# Side-chain swaps in a minibinder against the toxin RelE

Target, the addiction module toxin RelE: MAFDYDLTDKLKFKIKKLVKKDKKKVEVINRKIKEIVQTEYNAIDSRYKNLRHEMSDRKRVHIDGPFVITFRVDKDKNFILFLDYDHHDRIYK

Starting binder, 66 residues: MYKAFVKFRVLVGHLLIEELRKRGKDVPEAVREWNAFLERLRKGGATEESLREVKRIVDDLFEMLQ

Predicted starting complex, target first:
């Protein structure tokens, strides 16, 4: 069973910018979201590791060269919140 | 399954329609088609056909933005 999901307003705003100038990046984001939400409940934690310390509530994945997506998994609700998309140098700020 | 994948493209479609209108593009046929698709999705839910339809419509909207 696939996870339900939503995107933060921050991520939606970044997608709005990409829609205007980089269709390919929008499609890359779409494919990665699809891959993540289709991950089996029992496999999600082994496949995607949590970040450390103050960001330990979220996971990250590389998607297109230096870019990453961050997201938070709520297994009890079968739900994923996608938090942000940015260059790996900027995503932690 | 199709619901999650259609959901992302519905977001993108709304963003494209908003941007086309903001740029002053007159796209009444595209708006009619988008609204008709949304009504079919509301009544019938997300299916494989819904995914094929939204992919095509969104591709057309991207082309109009160019």
């Amino acid at each position: 069973m696939a996870f339900d999901y939503d995107l933060t307003d921050k991520l939606k705003f970044k997608i709005k910018k990409l829609v205007k100038k980089d269709k390919k990046k929008v499609e890359v984001i779409n494919r990665k979201i699809k891959e993540i939400v289709q991950t089996e409940y029992n496999a999600i934690d082994s496949r995607y590791k949590n970040l450390r310390h103050e960001m330990s509530d979220r996971k990250r994945v590389h998607i297109d060269g230096p870019f990453v997506i961050t997201f938070r998994v709520d297994k009890d609700k079968n739900f994923i919140l996608f938090l942000d998309y940015d260059h790996h140098d900027r995503i932690y700020k | 399954m199709y619901k999650a994948f259609v959901k992302f493209r519905v977001l993108v479609g709304h963003l494209l329609i908003e941007e086309l209108r903001k740029r002053g593009k007159d796209v009444p046929e595209a708006v009619r088609e988008w609204n008709a698709f949304l009504e079919r999705l509301r009544k019938g839910g997300a299916t494989e056909e819904s995914l094929r339809e939204v992919k095509r419509i969104v591709d057309d909207l991207f082309e109009m933005l160019q």

The site on RelE is mostly helical, with Tyr5 and Leu7 contributed by a strand. Its hydrophobic residues, including Ile15, Val19, Val26, Ile29 and Ile33, lie among lysines at positions 12, 16, 20, 23 and 34. The binder meets this surface with helices 1 and 3.

Every structure and outcome here is a computed view of the interface, and none comes from an experiment. Each mutant is built from, and compared with, the best design so far, called the baseline.

## 1. Phe62Arg

The Phe62Arg mutant is predicted to be a far weaker binder than the baseline. In binder helix 3, Phe62 rests against target Val19 and Lys23, whereas the mutant has no reliable bound pose. Arginine probably sacrifices hydrophobic packing while bringing a positive charge up to a lysine.

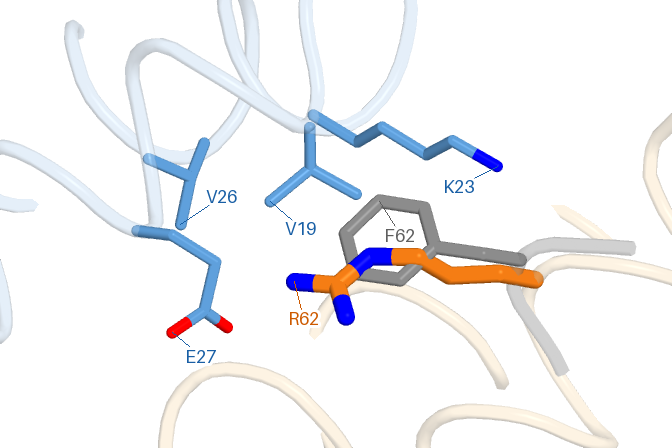
Phe62Arg near target Val19, Lys23, Val26 and Glu27, with the old side chain gray, the new one orange and target residues blue. Here and below, any dashes link polar atoms that lie close in one sampled model; the discussion ignores those that don't recur across predictions.

## 2. Leu11Ile

The binder bearing Leu11Ile is expected to engage RelE less tightly than the baseline does. In binder helix 1, leucine contacts target Lys12, and isoleucine also reaches target Leu7. Elsewhere, binder Lys7 gains a salt bridge to target Asp4, and binder Asp59 loses its like-charge contact with target Glu27. These changes look favorable and do not explain the loss.

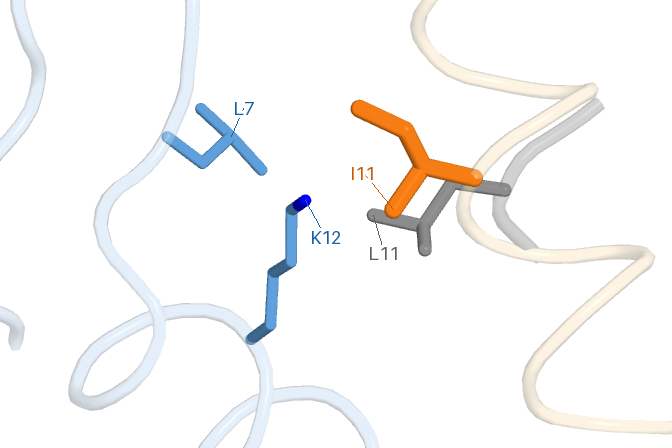
Leu11Ile beside target Leu7 and Lys12.

## 3. Phe5Tyr and Lys7Ile

With Phe5Tyr and Lys7Ile, the modelled interface is far worse than the baseline's. In binder helix 1, Phe5 lies against target Lys34 and Gln38, while Lys7 contacts target Tyr5 and hydrogen-bonds to its backbone. The mutant cannot be placed with confidence. An isoleucine side chain cannot make that bond, but either swap could be responsible.

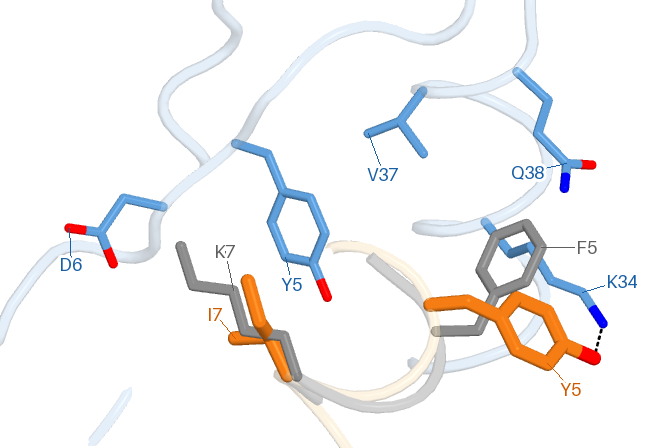
Phe5Tyr and Lys7Ile with target Tyr5, Lys34 and Gln38.

## 4. Leu16Phe

Judged against the baseline, Leu16Phe greatly diminishes predicted binding. Leu16, in binder helix 1, sits against target Val19, and no convincing complex emerges with phenylalanine. Both side chains are hydrophobic, so the ring's size or shape is the likely problem.

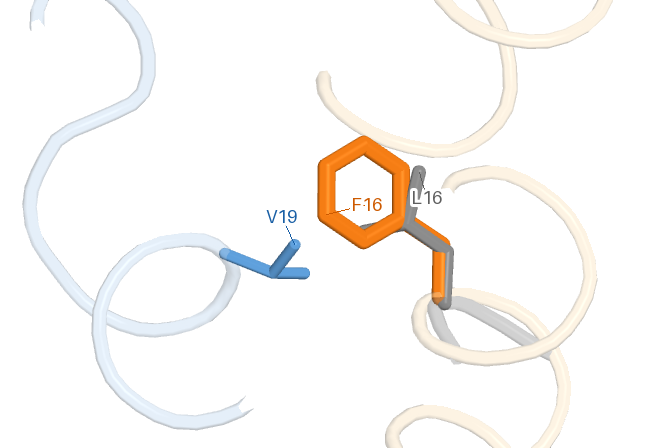
Leu16Phe, laid onto the earlier design's pose, beside target Val19.

## 5. Glu18Lys and Glu19Leu

The mutant with Glu18Lys and Glu19Leu is computed to be a much worse binder than the baseline. In binder helix 1, Glu18 forms a salt bridge with target Lys16, and Glu19 lies along target Lys20. The mutant's pose is uncertain. Removing acids and adding a base plausibly suits these lysines poorly, though the swaps' effects cannot be separated.

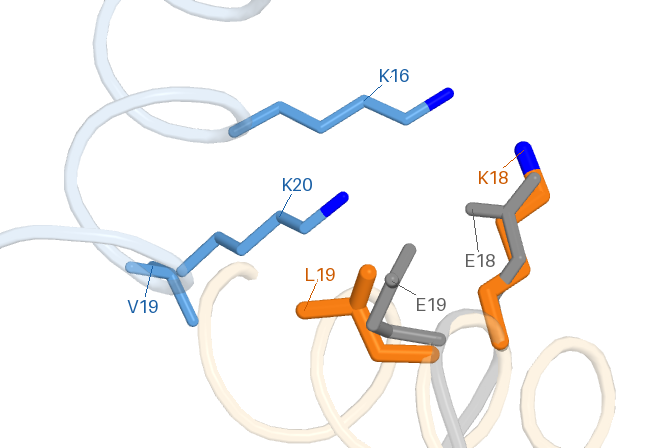
Glu18Lys and Glu19Leu with target Lys16, Val19 and Lys20.

## 6. Arg9Leu

Set against the baseline, the Arg9Leu mutant is a stronger predicted binder. Position 9, in binder helix 1, only grazes target Asn30 before and after, so contacts do not explain the gain. Shedding a positive charge near a lysine-rich surface may help. Leu9 joins the baseline.

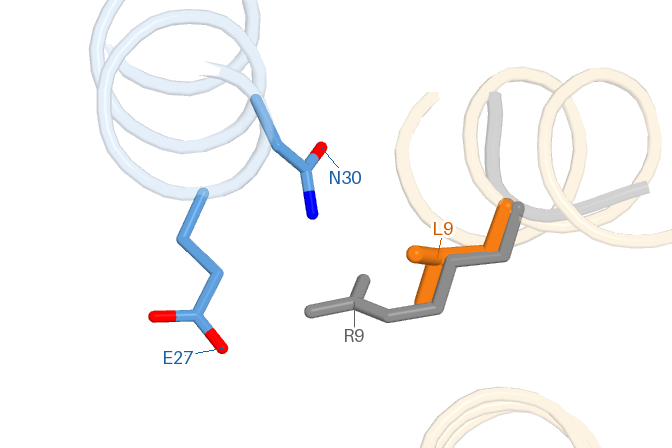
Arg9Leu near target Glu27 and Asn30.

## 7. Leu15Ile and Glu19Gln

The binder carrying Leu15Ile and Glu19Gln is predicted to hold RelE less tightly than the baseline does. Leu15, in binder helix 1, contacts target Ile15, Lys16 and Val19, and its replacement loses target Ile15. Binder Gln19 still meets target Lys20, but without a negative charge. Poorer packing, weaker attraction or both could account for the result.

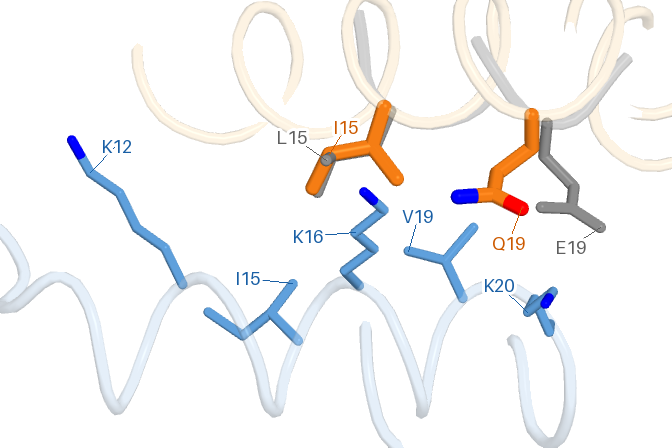
Leu15Ile and Glu19Gln with target Ile15, Lys16, Val19 and Lys20.

## 8. Met1Gln

The computed interface for Met1Gln is about equal to the baseline's. Met1, in the binder's terminal loop, makes no lasting contact, while glutamine gains a backbone hydrogen bond with target Gln38. A bond at an exposed chain end competes with water and may be worth little. The baseline keeps Met1.

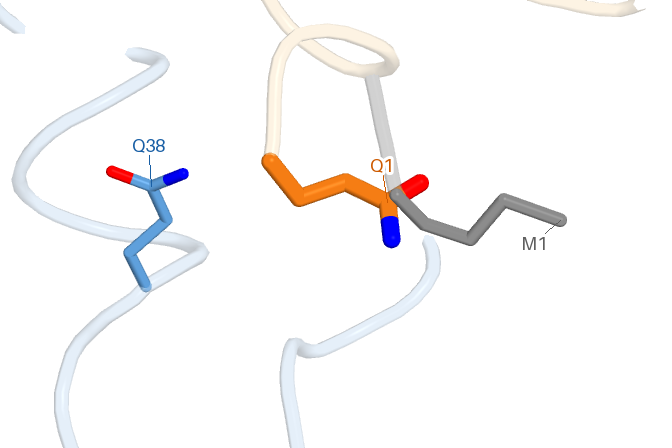
Met1Gln beside target Gln38.

## 9. Leu11His

Relative to the baseline, Leu11His sharply reduces expected binding. Binder Leu11 only brushes target Leu7, Lys12 and Ile15 here, yet histidine leaves no dependable pose. Since isoleucine also fares worse, this position seems to favor leucine's shape as well as its hydrophobicity.

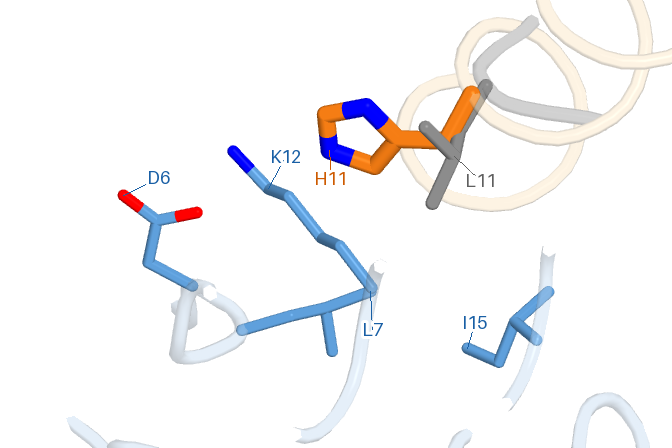
Leu11His among target Asp6, Leu7, Lys12 and Ile15.

## 10. Phe5Val and Val12Ala

Phe5Val with Val12Ala gives a far worse predicted binder than the baseline. In binder helix 1, Phe5 leans on target Lys34, and Val12 lightly touches target Val19 and Val26. The mutant has no well-defined placement. Both swaps shrink side chains and may loosen packing, but neither can be blamed alone.

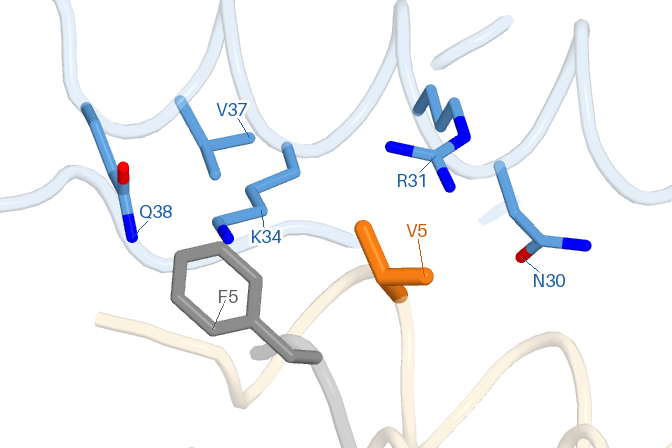
Phe5Val near target Asn30, Lys34, Val37 and Gln38.

## 11. Lys3Phe

The Lys3Phe mutant is modelled as roughly equivalent to the baseline. Either side chain, in binder helix 1, just skims target Asp4, suggesting a peripheral position. Binder Lys7 gains a salt bridge to that aspartate without evident benefit, and the swap is not kept.

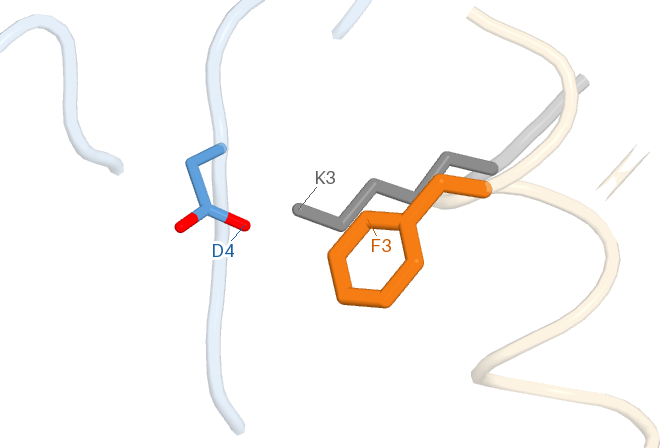
Lys3Phe beside target Asp4.

## 12. Lys22Gln and Leu65Val

The binder bearing Lys22Gln and Leu65Val is expected to engage RelE more tightly than the baseline does. Lys22, in binder helix 1, sits near the like charge of target Lys16, whereas glutamine makes no persistent contact. In binder helix 3, position 65 grazes target Val19 and Lys20 either way. Relief of repulsion is a plausible cause, although this mutant does not isolate it. Both swaps enter the baseline.

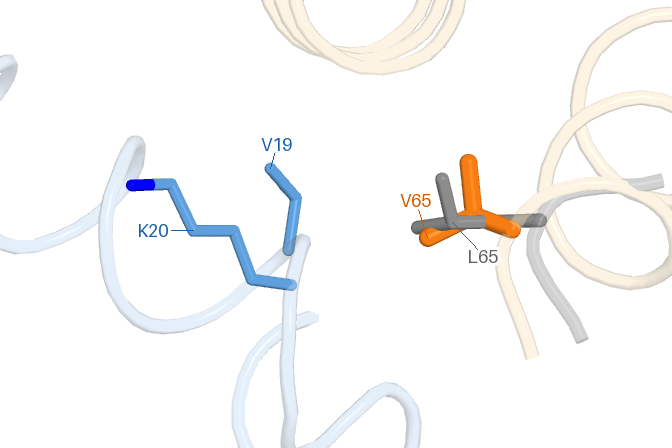
Leu65Val near target Val19 and Lys20.

## 13. Lys7Phe and Val12Ile

The predicted interface for Lys7Phe with Val12Ile is far poorer than the baseline's. Binder Phe7 still lies against target Tyr5 but loses the hydrogen bond to its backbone. Binder Ile12 keeps contact with target Val26 and adds target Val19. The missing bond may matter, as both mutants that replace Lys7 fare badly, but crowding at position 12 is also possible.

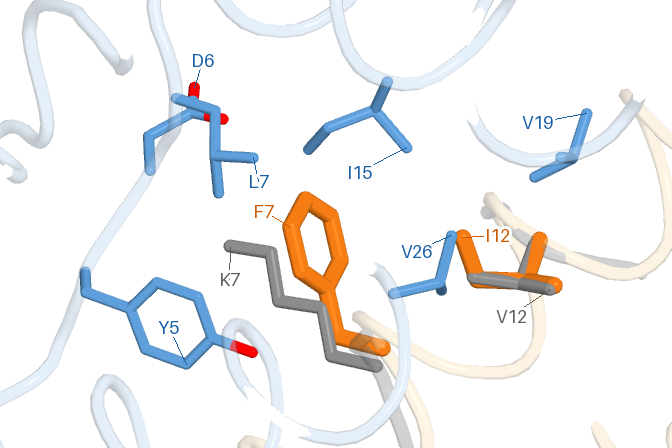
Lys7Phe and Val12Ile with target Tyr5, Val19 and Val26.

## 14. Phe8Glu

Compared with the baseline, Phe8Glu severely weakens computed binding. Phe8, in binder helix 1, nestles among target Ile15, Val26, Ile29, Asn30 and Ile33, and makes a backbone hydrogen bond with target Tyr5. Glutamate yields no trustworthy pose, probably because burying a charge in this largely hydrophobic pocket is costly.

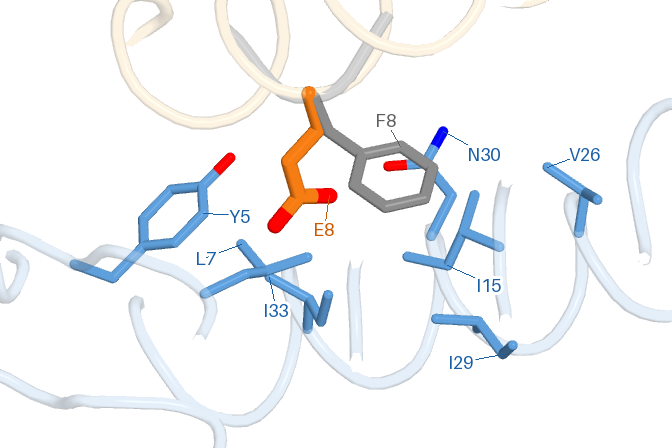
Phe8Glu, laid onto the earlier design's pose, among target Ile15, Val26, Ile29, Asn30 and Ile33.

## 15. Glu19Arg and Gln66Ile

The mutant with Glu19Arg and Gln66Ile is predicted to bind far worse than the baseline. Binder Glu19 rests on target Lys20, and Gln66, at the binder's tip, brushes target Val19, Lys20 and Lys21. The mutant's binding mode is unresolved. Arginine may repel target Lys20, though the terminal swap could contribute.

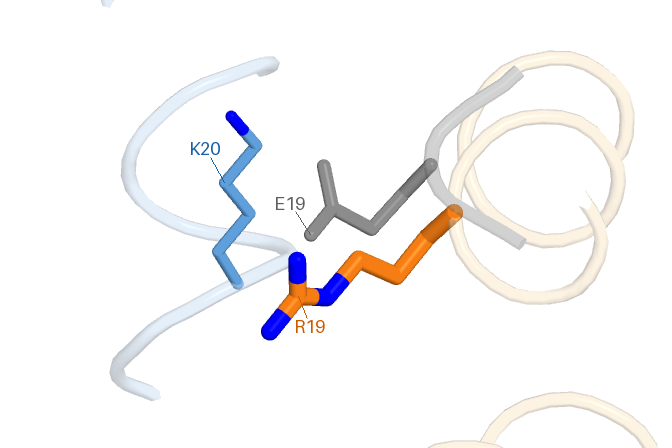
Glu19Arg beside target Lys20.

## 16. Phe8Leu

Set against the baseline, the Phe8Leu mutant is a much weaker modelled binder. Leucine retains the backbone hydrogen bond with target Tyr5 and contacts target Tyr5, Asn30 and Ile33, but no longer reaches target Ile15, Val26 or Ile29. Hydrophobicity alone appears insufficient, and the pocket probably needs the ring's bulk to fill it.

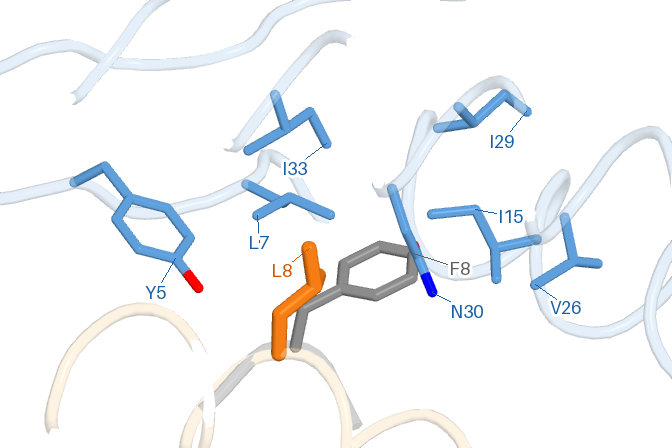
Phe8Leu among target Tyr5, Ile15, Val26, Ile29, Asn30 and Ile33.

## 17. Asp59Glu

The binder with Asp59Glu is expected to hold RelE about as tightly as the baseline does. From binder helix 3, either acid forms a salt bridge with target Lys23 while lying near the like charge of target Glu27. The extra length apparently leaves that balance intact, and Asp59 stays.

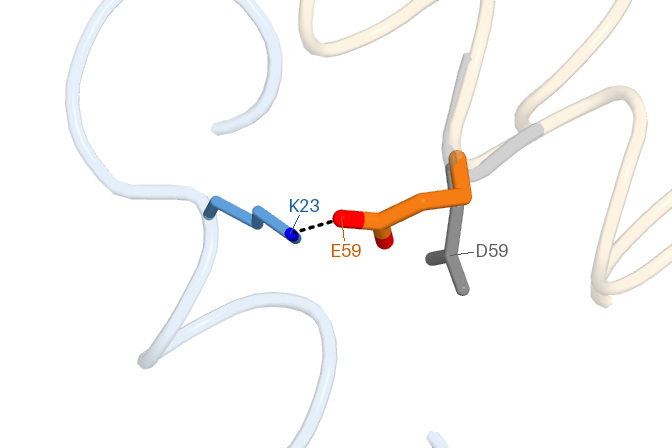
Asp59Glu beside target Lys23.

## 18. Phe5Glu

The computed interface for Phe5Glu is better than the baseline's. Binder Phe5 lies against target Lys34 and Gln38, and glutamate trades that packing for a salt bridge with Lys34. This polar patch seems to reward a complementary charge more than a hydrophobic ring. Glu5 is carried forward.

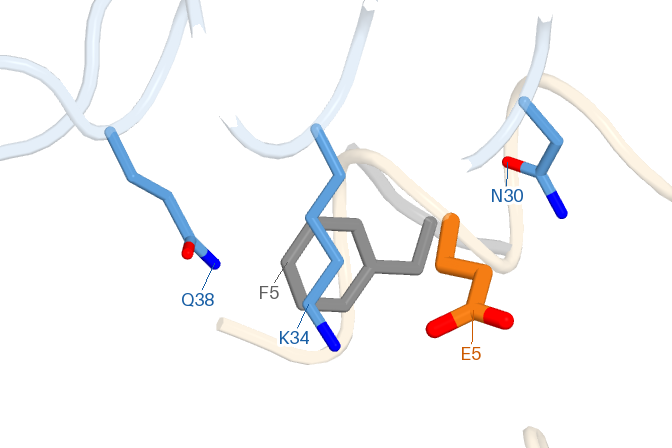
Phe5Glu with target Asn30, Lys34 and Gln38.

## 19. Val65Leu

Judged against the baseline, Val65Leu leaves predicted binding about the same. Either binder residue lightly touches target Val19 and Lys20, and although binder Phe62 loses contact with target Val26, there is no clear cost. Val65 stays. Because this swap undoes Leu65Val, it suggests that Lys22Gln supplies the gain in mutant 12.

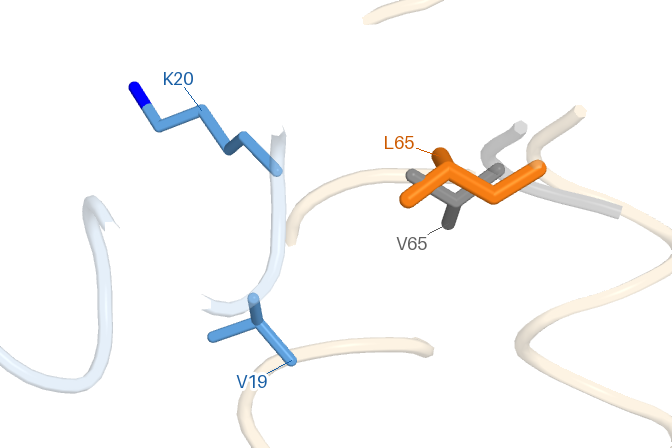
Val65Leu near target Val19 and Lys20.

## The best design

Mutant 18 is the best overall, with far better predicted binding than the start. It carries Phe5Glu, Arg9Leu, Lys22Gln and Leu65Val.

Its sequence: MYKAEVKFLVLVGHLLIEELRQRGKDVPEAVREWNAFLERLRKGGATEESLREVKRIVDDLFEMVQ

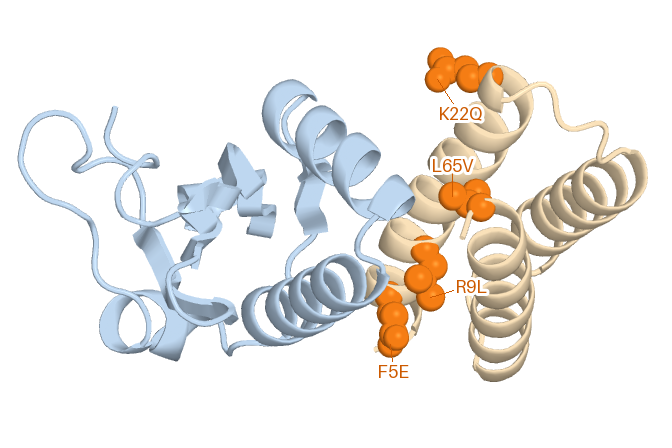
The final complex, with RelE pale blue, the binder pale orange and side chains that differ from the start as orange spheres.

## What RelE wants from a binder

The predictions favor a closely fitted hydrophobic center. Binder Phe8 fills the pocket around target Ile15, Val26, Ile29 and Ile33, supported by binder Leu11, Val12, Leu15, Leu16 and Phe62. Binder Lys7, which hydrogen-bonds to the backbone of target Tyr5, also seems worth keeping, though it is never swapped alone.

Around that center, the predictions favor acids facing lysines. Binder Glu5, Glu18 and Glu19 meet target Lys34, Lys16 and Lys20 respectively, with the evidence for positions 18 and 19 coming from combined swaps. Either acid at binder position 59 serves target Lys23. Neutral residues are preferred to basic ones at binder positions 9 and 22, while positions 1, 3 and 65 tolerate the swaps tried.

The changes to avoid, by these predictions, are adding positive charge opposite the target's lysines, shrinking or charging binder Phe8, and reshaping the leucines of binder helix 1, even with another hydrophobic side chain.